User: The target is mevalonate kinase from Lachnospiraceae, possibly just one domain of it.

Target sequence: MAHMERIWGARSGHSREIVENVVQYLKEYPANYQGQVDTLLELLYQAFTEYNSDETPEFRKQVDPLDETLRSLVETDEEADEYMNIVFGLCTTYERQGYIEGIKVGARLMMELMEE

Starting nanobody, numbered sequentially: QVQLQESGGGLVQAGGSLRLSCAASERVRSFYVLGWFRQGPGKEREFAAAIIWYRDRTYYADSVKGRFTISRDNDKNTVYLQMNSLKPDDTAVYYCAASSRPLAGSLRDEEYYQYWGQGTQVTVSS

Backbone model:
């Protein structure tokens, strides 16, 4: 424990300070997040959504055909958008899960590669 | 604790314009739908306009279509209702509404919206 903390601190002191400052800043200036944020990874996801607020071209290629099909199956554009909003809620749930778990896996991999 | 606060109401002559603002305590891009409802004297509260997250599509009540424009500014965390060519019949308390979770039903119905502002008075004189 103490040996690893000393080695880790020496290699990552600057990076740890940056992360701590970002966390402190986000806690002082919340981005009007709709839920409680309990971890640094959840705060980073919130910050990620700030930068990625626009749809990517790849997202549109997947969503536009679904949107067109759904609109052809319902009577009004409002009804189609109501169903599409449910789809986007599901997409957000999976996006958050993938973002958080991907960071965890990446961090674990890097730490194991740096052992020895 | 989502909070919505309307502003920009007031007295205006028929034919005039007003822009209502709704400041949100949560980011407006986090809502799947944002809307404006209004309640005239002695009337039930009714749908006026909505903007949805996807492609910023907008929907209007027939009584305001072509005269009102709903928009949002994510940087200012604000939803707007631009009201042009105002008529005495537009006199009402205007409420900002939002939902962070899509509910079953129509976006024109009050039950679709989770959060509500306190309202701002718009009075149109002849």
């Amino acid at each position: 424990m103490a040996h690893m903390e000393r080695i880790w601190g020496a290699r990552s002191g600057h990076s740890r300070e940056i992360v701590e400052n970002v966390v402190q800043y986000l806690k002082e200036y919340p981005a009007n997040y709709q839920g409680q944020v309990d971890t640094l990874l959840e705060l980073l996801y919130q910050a990620f959504t700030e930068y990625n607020s626009d749809e990517t071209p790849e997202f549109r290629k997947q969503v536009d055909p679904l949107d067109e099909t759904l609109r052809s199956l319902v009577e009004t554009d409002e009804e189609a958008d109501e169903y599409m909003n449910i789809v986007f809620g599901l997409c957000t749930t999976y996006e958050r899960q993938g973002y958080i778990e991907g960071i965890k896996v990446g961090a674990r991999l890097m730490m194991e590669l740096m052992e020895e | 604790q989502v909070q919505l606060q309307e502003s920009g109401g007031g007295l205006v002559q028929a034919g005039g314009s007003l822009r209502l603002s709704c400041a949100a305590s949560e980011r407006v891009r986090s809502f799947y739908v944002l809307g404006w409802f209004r309640q005239g004297p002695g009337k039930e509260r009714e749908f006026a306009a909505a903007i949805i997250w996807y492609r910023d599509r907008t929907y209007y009540a027939d009584s305001v279509k072509g005269r009102f424009t709903i928009s949002r500014d994510n940087d200012k965390n604000t939803v707007y209702l631009q009201m042009n060519s105002l008529k005495p019949d537009d006199t009402a308390v205007y409420y900002c509404a939002a939902s962070s979770r899509p509910l079953a039903g129509s976006l024109r119905d009050e039950e679709y919206y989770q959060y509500w502002g306190q309202g701002t008075q718009v009075t149109v004189s002849s």

All structures and binding outcomes here are computed predictions, not measurements.

Would Y54I in the binder's CDR2 help or hurt the predicted interaction?

Expert: Hurt. Y54 rests against the target's V63, D67 and F88, whereas the isoleucine candidate finds no reliable placement. A shorter, branched side chain probably cannot cover that surface as the ring does.

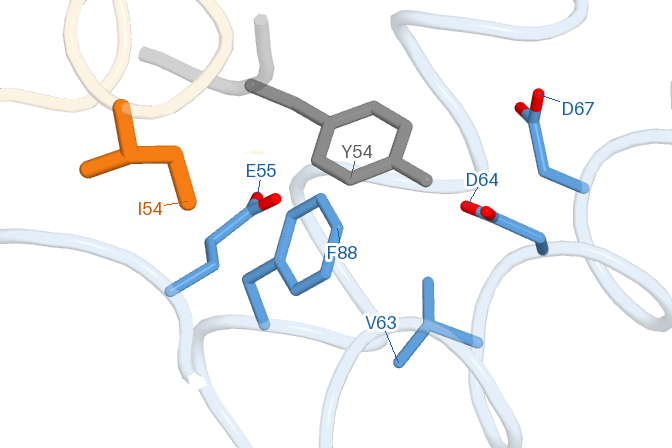
Y54I overlaid on the earlier pose near target V63, D67 and F88, with the old side chain gray, the new one orange and target residues blue. In every panel, a dashed line is a polar contact in that particular model; the text goes by what most predictions agree on, which may be fewer bonds.

User: Does R55Y, next door, disrupt the modelled association?

Expert: Yes, it does. The binder's R55 forms salt bridges with the target's E55 and D64. Tyrosine has no positive charge to offer them, and the docking becomes uncertain.

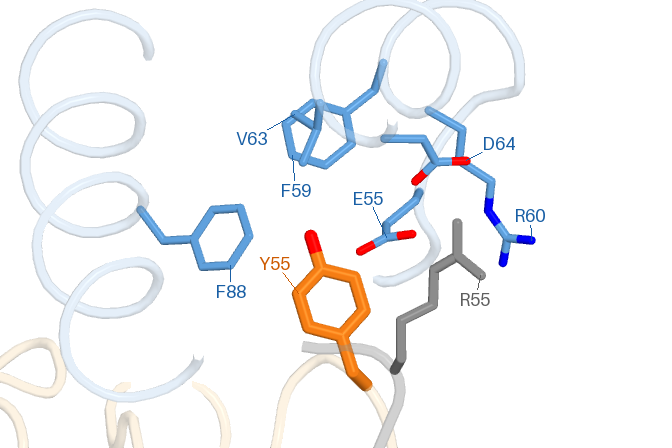
R55Y overlaid on the earlier pose near target E55, R60 and D64.

User: Is predicted binding stronger or weaker with R55Q?

Expert: Weaker, again without a dependable pose. Glutamine is flexible and polar but neutral. Together with R55Y, this suggests that the target's E55 and D64 need a charged partner.

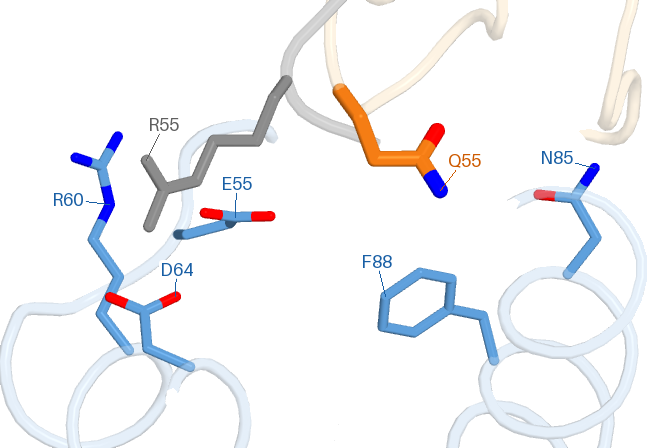
R55Q overlaid on the earlier pose near target E55 and D64.

User: Would Y32T in CDR1 be expected to help or hurt?

Expert: Hurt. The binder's Y32 lies over target N85, F88 and G89 and hydrogen-bonds to T92. Threonine keeps a hydroxyl but likely lacks the reach, and no convincing complex emerges.

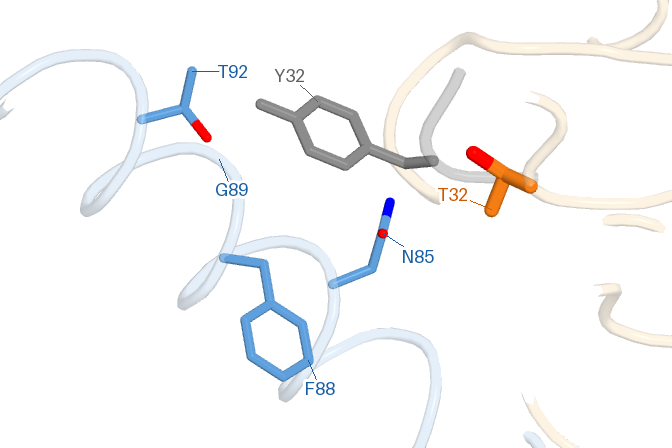
Y32T beside target N85, F88, G89 and T92.

User: Does P102H in CDR3 disrupt the predicted association?

Expert: Yes. The binder's P102 sits against target N85 and I86, while the histidine candidate has no settled pose. The larger ring may crowd the helix, or the loop may need proline's rigidity.

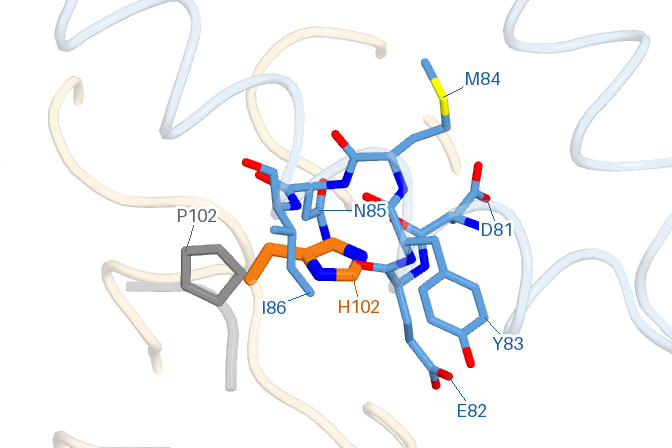
P102H overlaid on the earlier pose near target N85 and I86.

User: Stronger or weaker for Y54D, as modelled?

Expert: Weaker, with no trustworthy placement. Aspartate gives up the ring's packing on target V63 and F88 and would bring a negative charge near D67. Both probably count against it.

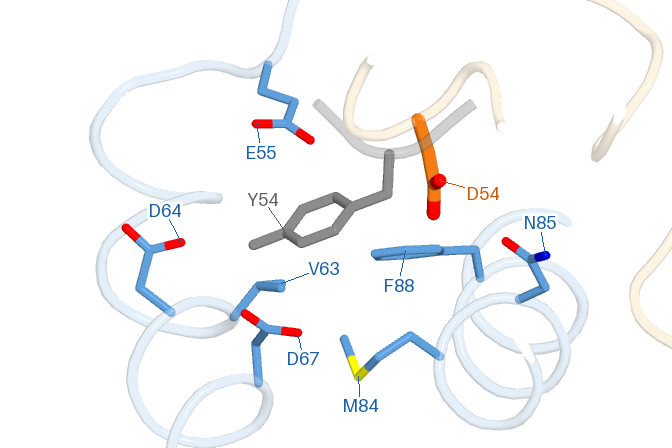
Y54D overlaid on the earlier pose near target V63, D67 and F88.

User: Would R29S in CDR1 help or hurt the computed interaction?

Expert: Help, so this candidate becomes the incumbent. The binder's R29 has a salt bridge to target E50, whereas serine makes no consistent contact. The contacts don't explain the gain, but that bridge appears dispensable.

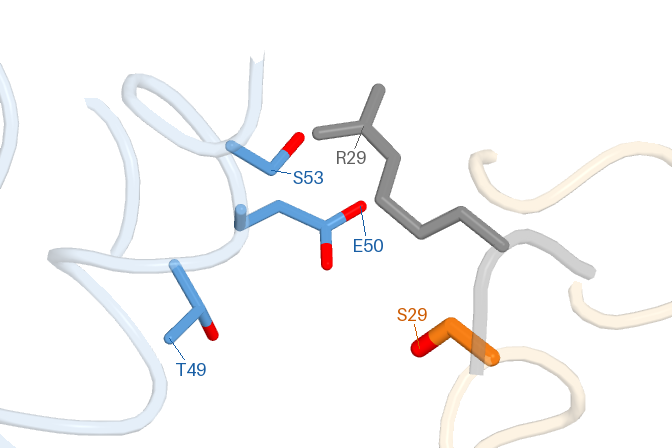
R29S near target T49, E50 and S53.

User: Does adding Y54R disrupt the predicted association?

Expert: Yes. In the incumbent, Y54 hydrogen-bonds to target D67, makes a backbone hydrogen bond with N85, and packs against D81, M84, N85 and F88. The candidate docks differently, with arginine touching target T49 and D54, hydrogen-bonding to the N52 backbone and pairing with E95. These contacts apparently don't replace what the ring provides.

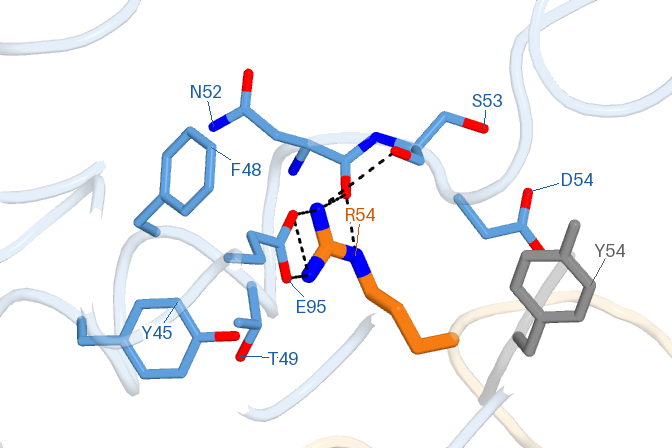
Y54R near target T49, N52, D54 and E95, with the old binder overlaid on the new pose.

User: Is I52G in CDR2 predicted to bind more strongly or more weakly?

Expert: More weakly. The binder's I52 nestles against target D81 and N85. Glycine removes that side chain and may loosen the loop, and the pose becomes unreliable.

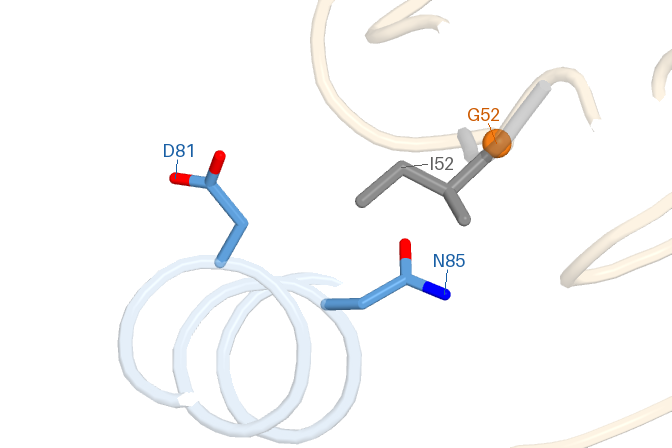
I52G overlaid on the earlier pose near target D81 and N85.

User: Would I52L help or hurt in the prediction?

Expert: Help, and the incumbent is now R29S+I52L. Leucine touches the same target residues, D81 and N85. Elsewhere, hydrogen bonds appear from binder R27 to target Y29, from S29 to E50, and from Y59 to the D77 backbone. The binder's framework D75 also no longer sits close to the like-charged target E50. Leucine's different branching may let the whole nanobody seat better.

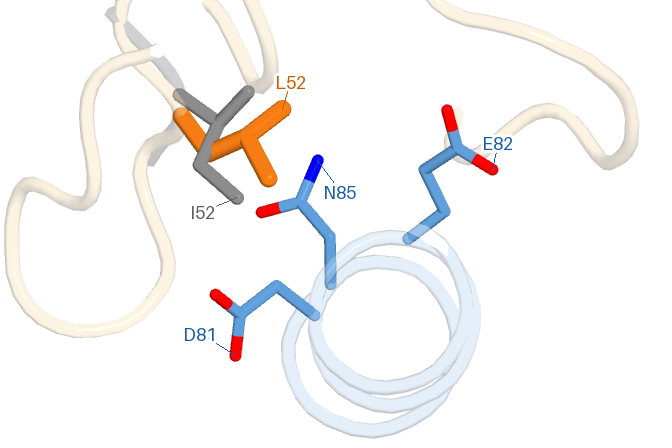
I52L beside target D81, E82 and N85.

User: Does Y112D in CDR3 disrupt the modelled association?

Expert: No, it is essentially unaffected, and the incumbent stays. The binder's Y112 only grazes target E82 and N85, and aspartate makes no lasting contact. Binder R27 trades its contacts with target Y29 for packing against Q46. Position 112 seems peripheral.

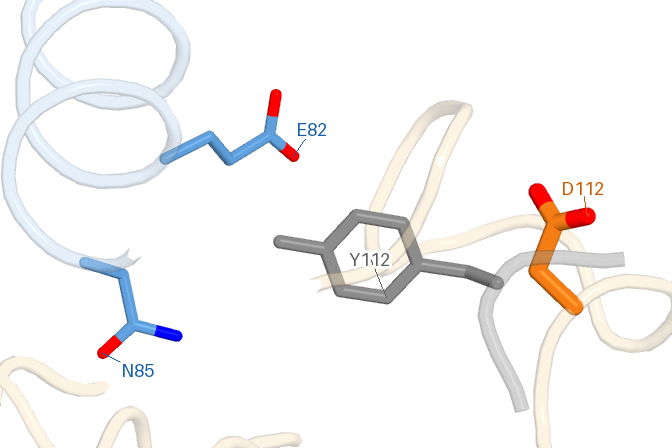
Y112D near target E82 and N85.

User: Stronger or weaker predicted binding for Y59R in CDR2?

Expert: Much weaker. The binder's Y59 lies against target E78 and D81 and hydrogen-bonds to D81 and the backbone of D77 and E78. Arginine might seem suited to these acids, yet it yields no credible pose. The fit of the ring and hydroxyl probably matters more than charge here.

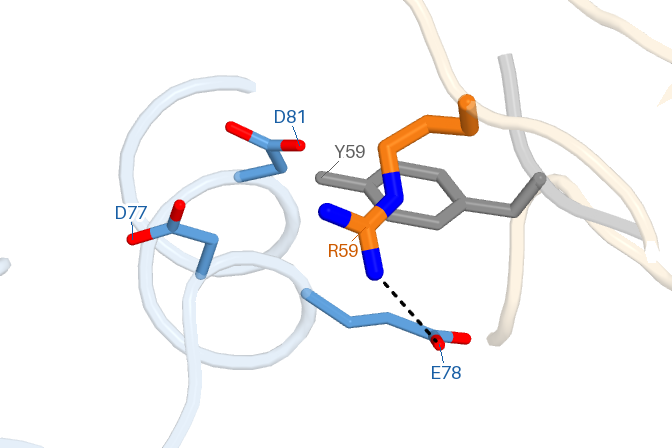
Y59R near target D77, E78 and D81.

User: Would G105H in CDR3 be expected to help or hurt?

Expert: Neither, really, so it isn't kept. The binder's G105 just brushes target E82, and histidine has no stable contact, suggesting there is room to spare. Binder R27 loses touch with target Y29 at no evident cost.

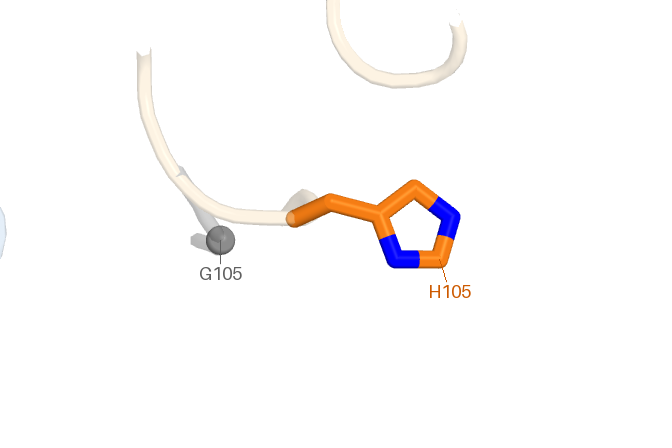
G105H, with no target residue close enough to draw.

User: Does L52R disrupt the predicted association?

Expert: Yes, severely. Leucine's packing against target D81 and N85 gives way to an uncertain pose, despite the acid nearby. With glycine also unfavorable, this spot seems to suit a medium-sized aliphatic side chain.

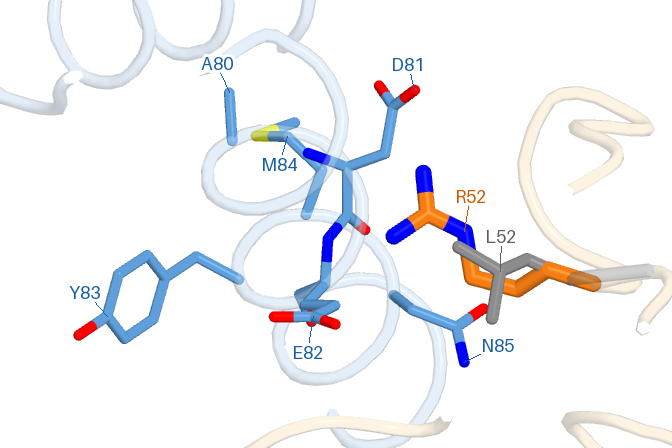
L52R overlaid on the earlier pose near target D81, E82 and N85.

User: Is modelled binding stronger or weaker with W53A in CDR2?

Expert: Stronger, making R29S+I52L+W53A the incumbent. Alanine keeps tryptophan's backbone hydrogen bond with target N85 and still touches F88, but no longer reaches T92. Binder Y32 now hydrogen-bonds to T92, and R55 packs against target E55. The hydrogen bond from binder R27 to target Y29 goes, as does Y54's packing on D81. Removing the bulky ring may give Y32 better access to T92.

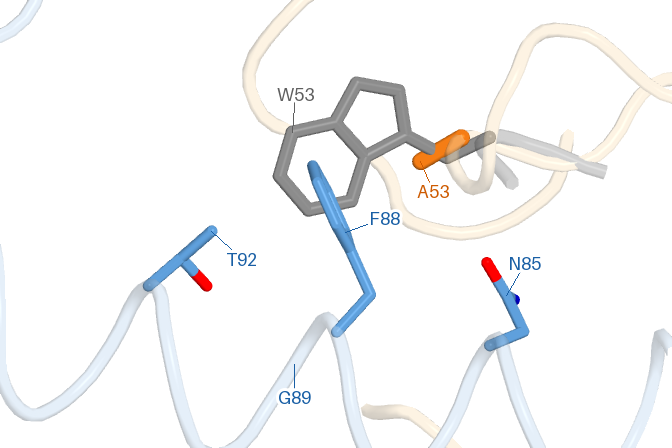
W53A beside target N85, F88, G89 and T92.

User: Would R108L in CDR3 help or hurt the predicted interaction?

Expert: Hurt, badly. Leucine still touches target E78 but cannot form arginine's salt bridge with it. Binder S106 gains a hydrogen bond to E78, while Y32 loses its bond to target T92. The missing charge is the likeliest cause, and the incumbent stands.

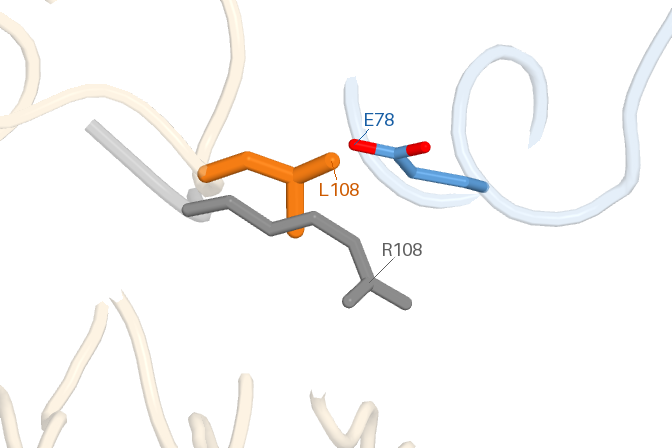
R108L beside target E78.

User: Which design is best overall, and what does this target want from a binder?

Expert: R29S+I52L+W53A is predicted to bind far better than the starting nanobody, though its modelled interface is only moderately confident.

Final sequence: QVQLQESGGGLVQAGGSLRLSCAASERVSSFYVLGWFRQGPGKEREFAAAILAYRDRTYYADSVKGRFTISRDNDKNTVYLQMNSLKPDDTAVYYCAASSRPLAGSLRDEEYYQYWGQGTQVTVSS

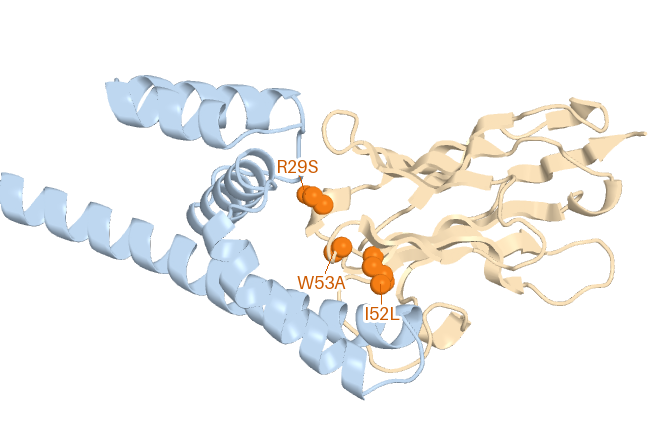
The final complex, with the target pale blue, the binder pale orange and the side chains that differ from the start as orange spheres.

The predictions favor a binder that fits closely along the target helix from E78 to T92 and pairs with selected acids around it. Tyrosines carry much of this interface: binder Y32 over target F88 and G89, Y54 against M84, N85 and F88, and Y59 beside E78 and D81. Each combines a broad ring with hydrogen bonding. Among them, the predictions prefer leucine at binder position 52, a small alanine at 53 and proline at 102.

Arginine is favored at binder position 55, facing target E55 and D64, and at 108, facing E78. Serine does better than arginine at 29, while 105 and 112 tolerate the mutations tried without benefiting.

The predictions argue against shrinking the interface tyrosines, stripping the side chain from 52, or neutralizing 55 or 108. They also discourage adding arginine simply because the target is acidic: at binder positions 52, 54 and 59, it does worse than the uncharged side chain it replaces.